Q: What is the target?

A: It is FliT, a flagellar protein from Mariprofundus, or possibly one domain of it.

Q: What are the sequences, and where is the site?

Target: MIDHHISHCLRLIESMQRFIRADKWQKLSTLESEYEQTFMQLKAGVAADDMDNTALQAMVHLDQQHRRLQRLVSHRLKETAEKLSAVEGASKRLNTSSQVASILS

Starting binder: EERARRREERRAIAVEFVEEVAKEREEEEEEGEDDDDEDEIRLAVKEAMAWILDYWADASRQVLREYIRDLKRQKKREAARRGGDGRRDRRR

In silico complex, binder last:
């Protein structure tokens, strides 16, 4: 039940990472919808079912995979920004939001 | 902002709690059960799980949308470069 939903999310995150590495963004849009629906099912399962130890461990792994996905996306965004900066010869548009966020932290 | 940082901190606290409960249950499964506050722990686990899921629901959508948007902009710039369509106000 809930274990199946967590495993499904993990498979989706792995697929997202592969599509990001292969630059297949159209397939990412499809996975986004499926991932959102799976999360709704997870929330319902958490409210309805007792959590066994396997589910708790799987949730910890799911958190780790999500953080890896965020890091992968951040890395790709930085690579794209560097490529555009090199082509234009001007490095103006990059990291304005990130610079503000870094200063505030 | 400060709210985003607090949500991230709450996620981290919730994950740490779930991990601690899982570790404790691994040790207990050999001894049997003897808790007075099992109901409280069950409710706290459900709440922590809900916090983790609420965070990921927002954060994962935001991450994916940002990535897809950036790639679409890259594709648009390549097309505009070939078409010579006016760059009215890119400010860059």
């Amino acid at each position: 039940m809930i274990d199946h939903h967590i495993s499904h999310c993990l498979r989706l995150i792995e697929s997202m990472q592969r599509f990001i590495r292969a630059d297949k963004w159209q397939k990412l849009s499809t996975l986004e919808s499926e991932y959102e629906q799976t999360f709704m099912q997870l929330k319902a399962g958490v409210a309805a079912d007792d959590m066994d130890n396997t589910a708790l461990q799987a949730m910890v792994h799911l958190d780790q995979q999500h953080r890896r996905l965020q890091r992968l996306v951040s890395h790709r965004l930085k690579e794209t920004a560097e490529k555009l900066s090199a082509v234009e010869g001007a490095s103006k548009r990059l990291n304005t939001s990130s610079q503000v966020a870094s200063i505030l932290s | 902002e400060e709210r985003a940082r607090r949500r991230e901190e709450r996620r981290a606290i919730a994950v740490e709690f779930v991990e601690e409960v899982a570790k404790e249950r691994e040790e207990e499964e050999e001894e049997g059960e003897d808790d007075d506050d099992e109901d409280e722990i069950r409710l706290a686990v459900k709440e922590a799980m809900a916090w983790i899921l609420d965070y990921w629901a927002d954060a994962s959508r935001q991450v994916l949308r940002e990535y897809i948007r950036d790639l679409k902009r890259q594709k648009k710039r390549e097309a505009a470069r070939r078409g010579g369509d006016g760059r009215r106000d890119r400010r860059r």

A: The site is a long, mostly helical surface mixing hydrophobic and charged side chains. The 92-residue minibinder meets it with two helices. All structures and outcomes here are computed, and none is confirmed by experiment. Each trial mutates the incumbent, the best design so far, and is compared with it.

Q: Trial 1 is E19D. Binder E19, in the first helix, rests against target V60. What happens?

A: Computed binding stays about level, so the starting design remains the incumbent. D19 still reaches target V60, which suggests that this contact can spare a methylene group.

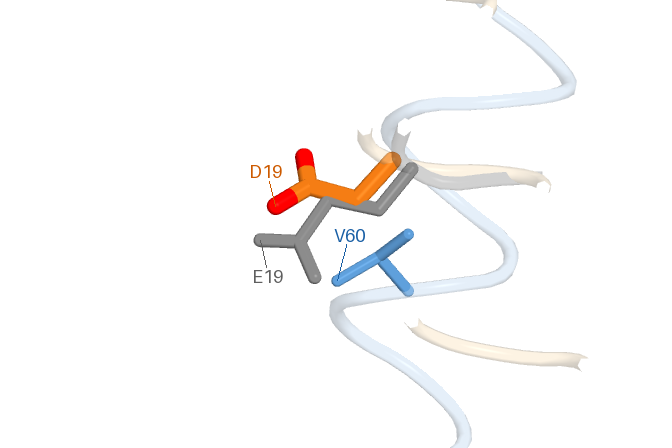
E19D beside target V60, with the old side chain gray, the new one orange and target residues blue. In every panel, a dashed line is a polar contact in that particular model; a bond that most other predictions lack is treated as absent in the text.

Q: Trial 2 is L53F/V63T, both in the second helix. L53 sits among target F39, L42, K43 and M59, while V63 touches target Q70 and V73.

A: There is little change in computed binding, and neither mutation is kept. F53 retains the leucine's partners and adds target V46, while T63 keeps only target V73. Binder D54 loses its salt bridge to target K43. The hydrophobic patch seems to accept a phenyl ring, although gains and losses could be cancelling.

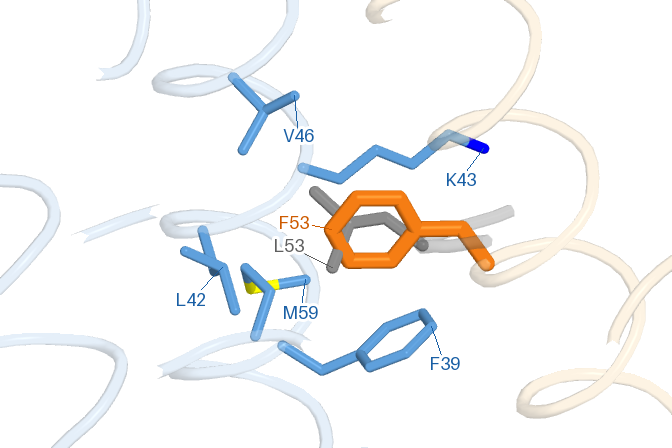
L53F with target F39, L42, K43, V46 and M59.

Q: Trial 3 is R11Y/L64K. R11 forms a salt bridge with target D63, close to the like charge of target R67. L64 lies against target M16, L28 and E32.

A: Computed binding goes down sharply, and the pair is dropped. The prediction finds no reliable placement for the binder. Removing a salt bridge or putting a charge against hydrophobic residues could each be responsible.

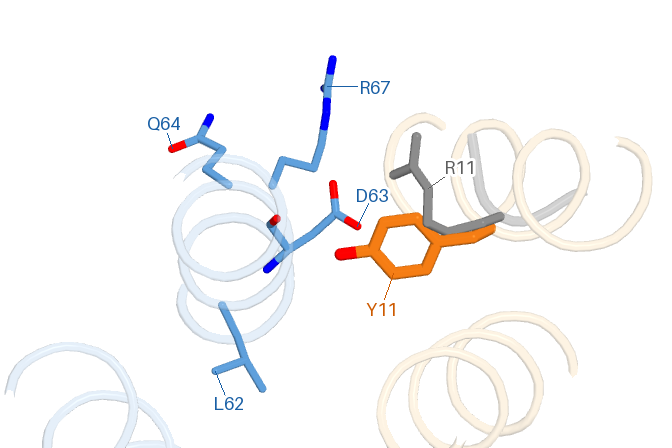
R11Y, laid onto the incumbent's pose, with target L62, D63, Q64 and R67.

Q: Trial 4 is W56M/L64W. W56 touches target F39, D63 and H66 and hydrogen-bonds to that aspartate. L64 again starts against target M16, L28 and E32.

A: The pair sends computed binding down, so the incumbent stands. M56 keeps those neighbours and adds target L62, but cannot donate the hydrogen bond. W64 spreads onto target I20, L69 and V73. The missing bond or crowding by the new ring may outweigh the wider contact.

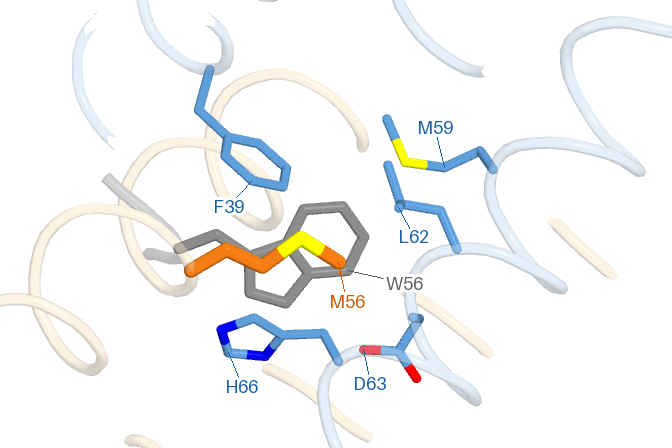
W56M with target F39, M59, L62, D63 and H66.

Q: What about trial 5, Y55H/D70E? Y55 only grazes target Q70, and D70 leans on target L77.

A: Down goes computed binding, and both are discarded. H55 has no lasting target contact, and E70 still meets target L77. Elsewhere, binder W56 loses its hydrogen bond to target D63 and binder L64 leaves target M16, so the cost may be indirect.

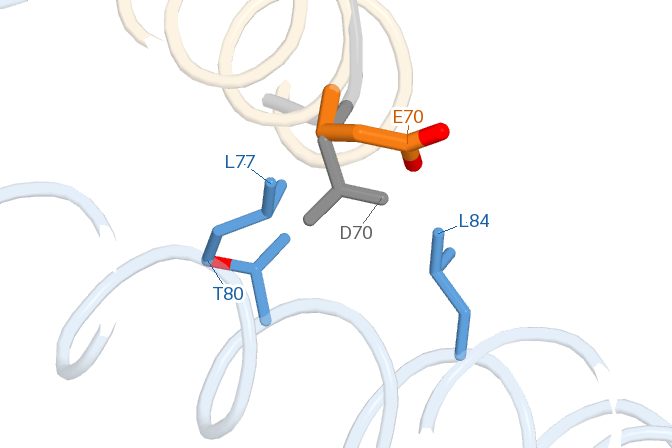
D70E with target L77, T80 and L84.

Q: Trial 6 is V15L/R77K. V15 touches target D63, and R77 makes a salt bridge with target E88.

A: Computed binding goes down, leaving the incumbent in place. L15 adds target V60, while K77 lies against target L84 without the bridge. Lysine keeps the charge but may lack the reach that arginine offers here. The extra bulk at binder position 15 could also matter.

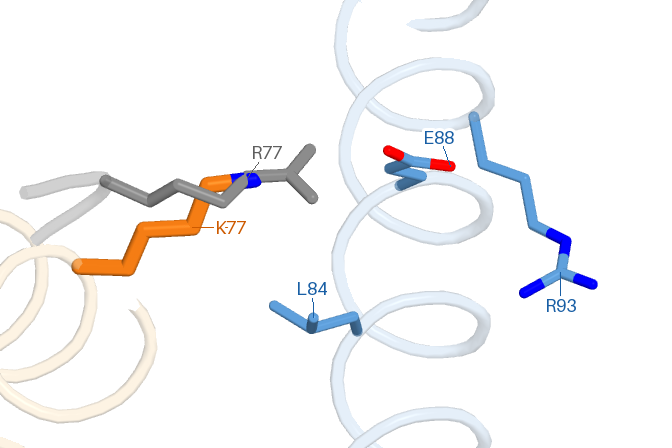
R77K with target L84, E88 and R93.

Q: Trial 7 is L53Y alone, replacing the leucine among target F39, L42, K43 and M59.

A: This takes computed binding down and is not kept. Y53 holds target F39 and K43 and picks up M40, but leaves L42 and M59. Since phenylalanine is tolerated in trial 2, albeit with a second mutation, the likely problem is a hydroxyl that is costly to bury.

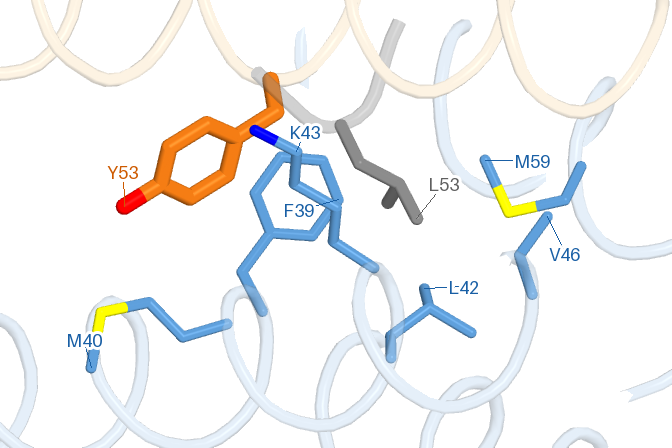
L53Y with target F39, M40, L42, K43, V46 and M59.

Q: Trial 8 is L64N, at the leucine touching target M16, L28 and E32.

A: Computed binding goes down, so leucine stays. N64 keeps only target E32. A small polar amide probably covers the target's methionine and leucine poorly, which also fits the result with lysine, though that is not isolated.

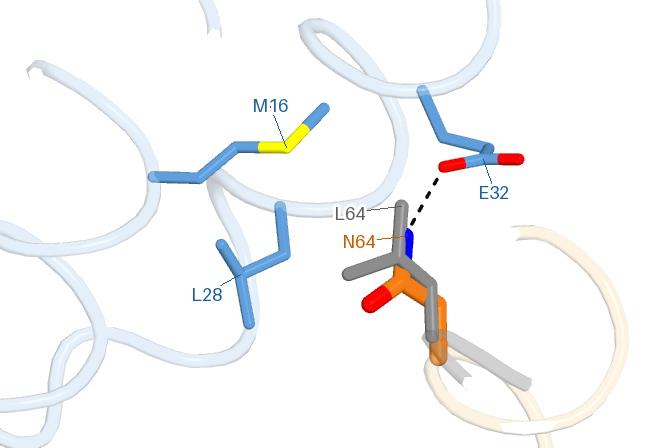
L64N with target M16, L28 and E32.

Q: Trial 9 is L71I. L71, further along the second helix, rests on target W25.

A: Computed binding goes up, and this variant becomes the incumbent. I71 keeps target W25 and also reaches T80. Nearby, binder K75 gains a salt bridge to target D23, and binder R77 meets target L84. Branching closer to the backbone may let this stretch of helix settle more snugly.

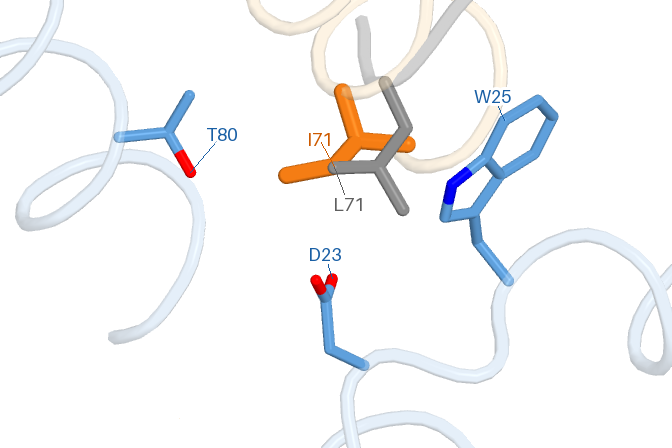
L71I with target D23, W25 and T80.

Q: Trial 10 is V18A. V18, in the first helix, touches target L56.

A: Computed binding barely moves, and the incumbent keeps its valine. A18 still touches target L56, although binder A22 no longer does. The full bulk of valine appears unnecessary here.

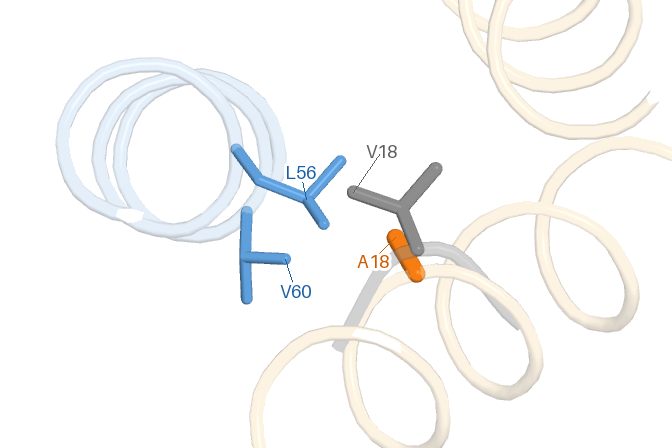
V18A with target L56 and V60.

Q: Trial 11 is I71V/R90A. I71 touches target W25 and T80, while R90, in the binder's tail, has no persistent target contact.

A: The pair leaves computed binding roughly where it is and is not carried forward. V71 keeps target W25 but loses T80, and A90 stays unengaged. The branching that valine shares with isoleucine may therefore matter more than reaching target T80.

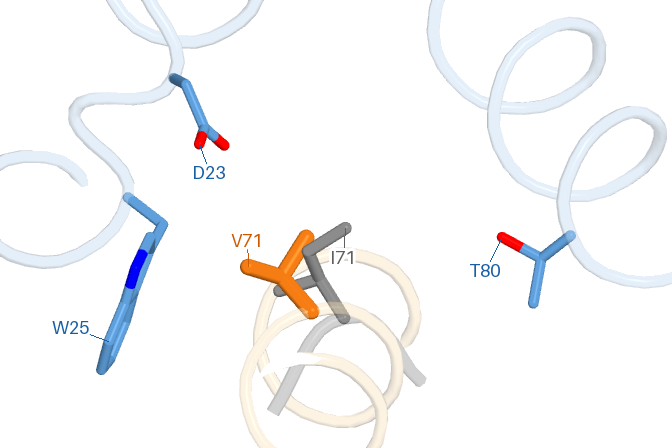
I71V with target D23, W25 and T80.

Q: Trial 12 is L53Y/K75L. L53 contacts target F39, L42, K43 and M59. K75 lies on target W25 and forms a salt bridge with target D23.

A: Computed binding goes down a long way, and the incumbent holds. Y53 keeps only target F39 and K43, while L75 stays on target W25 without the bridge. Tyrosine is already unfavorable alone, and losing the charge pair plausibly adds to the cost.

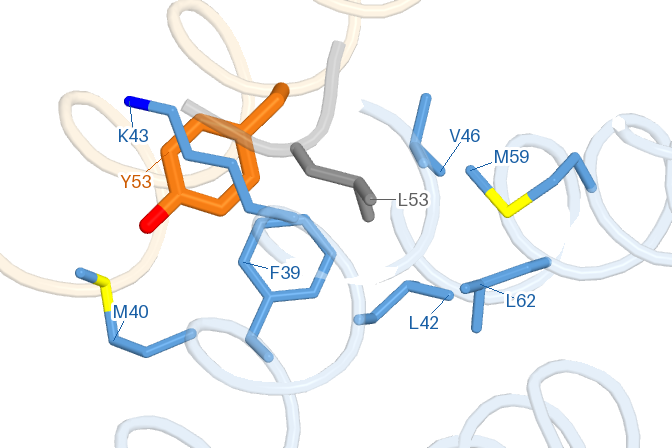
L53Y with target F39, M40, L42, K43, V46, M59 and L62.

Q: Trial 13 is W56L/V63H. In the incumbent, W56 touches target F39, H66, R67 and Q70 and hydrogen-bonds to target D63. Binder V63 meets target V73.

A: Computed binding goes down steeply, so neither is adopted. No dependable bound arrangement emerges. Leucine lacks tryptophan's broad ring and hydrogen bond donor, while histidine brings polar bulk toward a valine. Either could unsettle the middle of the interface.

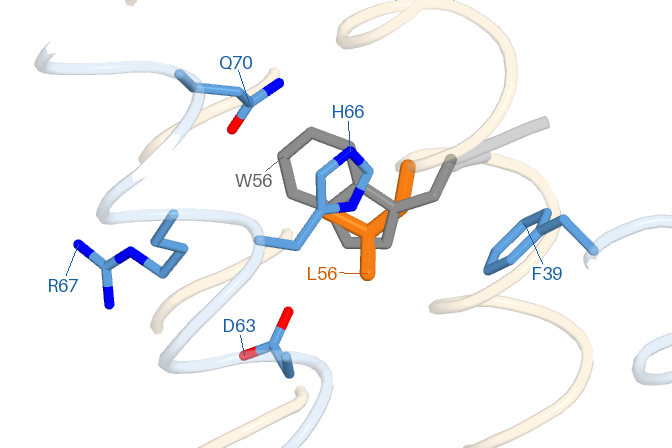
W56L with target F39, D63, H66, R67 and Q70.

Q: Trial 14 is Y55G/E78D. Y55 just brushes target Q70, as E78 does target K83.

A: With these, computed binding goes down, and they are set aside. Neither new residue holds a target contact. Binder I52 leaves target M59, and binder D54 loses its bridge to target K43. Glycine and aspartate both favor helices less than the residues they replace, so a looser helix is one possible cause.

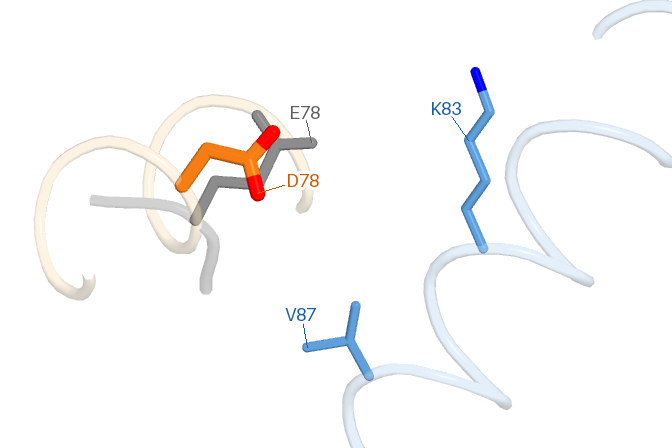
E78D with target K83 and V87.

Q: Trial 15 is R42S/E78I. R42 forms a salt bridge with target D50, and E78 skims target K83.

A: Computed binding goes up, making this the incumbent. S42 has no regular target partner, while I78 lies against target K83 and L84. Binder I71 also reaches target L77, and binder S60 hydrogen-bonds to target Y35. Isoleucine plausibly suits the leucine and the lysine's hydrocarbon stem, but neither mutation is tested alone.

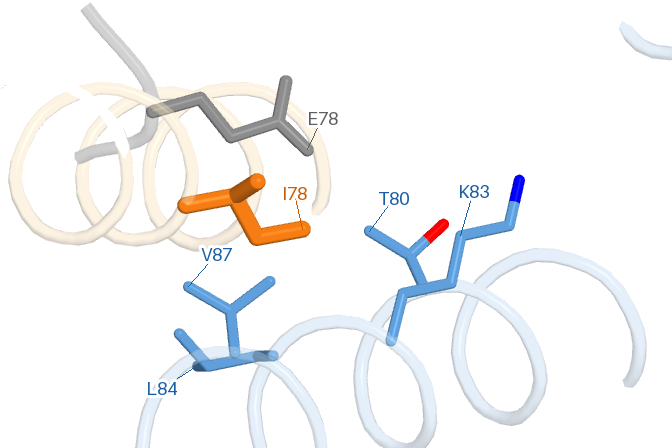
E78I with target T80, K83, L84 and V87.

Q: Trial 16 is R25L/D54I. R25 hydrogen-bonds to the backbone of target M51 and touches target N53. D54 has its salt bridge to target K43.

A: The pair drives computed binding far down and is rejected. The binder shifts to a different pose, with L25 making no stable target contact and I54 meeting target V73. These polar links may help fix its position, though other variants give up the D54 bridge at less cost.

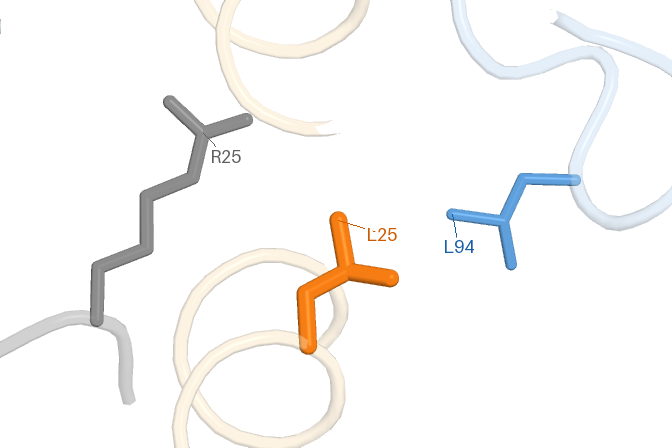
R25L, with the incumbent laid onto the new pose, and target L94.

Q: Which design is best overall?

A: The one from trial 15, carrying R42S/L71I/E78I. Its computed binding is up on the start, and its interface is predicted with confidence.

Final binder: EERARRREERRAIAVEFVEEVAKEREEEEEEGEDDDDEDEISLAVKEAMAWILDYWADASRQVLREYIRDIKRQKKRIAARRGGDGRRDRRR

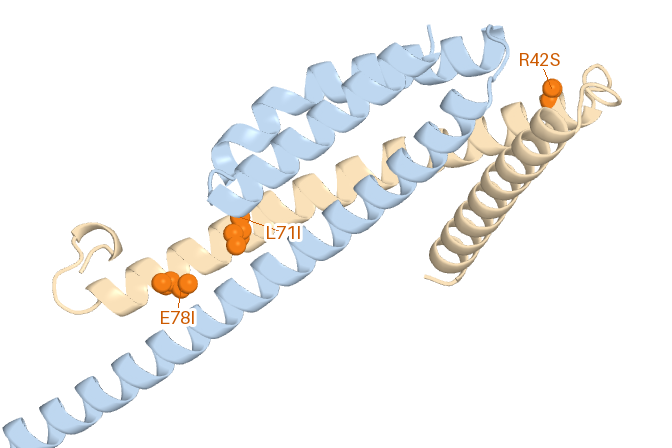
The final complex, with the target pale blue, the binder pale orange and side chains that differ from the start as orange spheres.

Q: What does this target want from a binder?

A: The predictions favor hydrophobic packing along the binder's second helix. Position 53 suits leucine, or perhaps phenylalanine, against target F39, L42 and M59. Position 64 suits leucine near target M16. Position 71 prefers isoleucine against target W25, with valine apparently tolerated. The favored design also has I78 beside target L84 and W56 hydrogen-bonded to target D63, although both positions are only tested in paired mutations.

With the same caveat, the predictions favor keeping binder R11 paired with target D63, R25 with the target M51 backbone, D54 with target K43, K75 with target D23 and R77 with target E88. The bridge from binder R42 appears dispensable, and binder positions 18 and 19 accept shorter side chains.

The clearest things to avoid in the binder are tyrosine at 53 and asparagine at 64. Replacing Y55 or W56, or putting lysine or tryptophan at 64, also accompanies lower computed binding.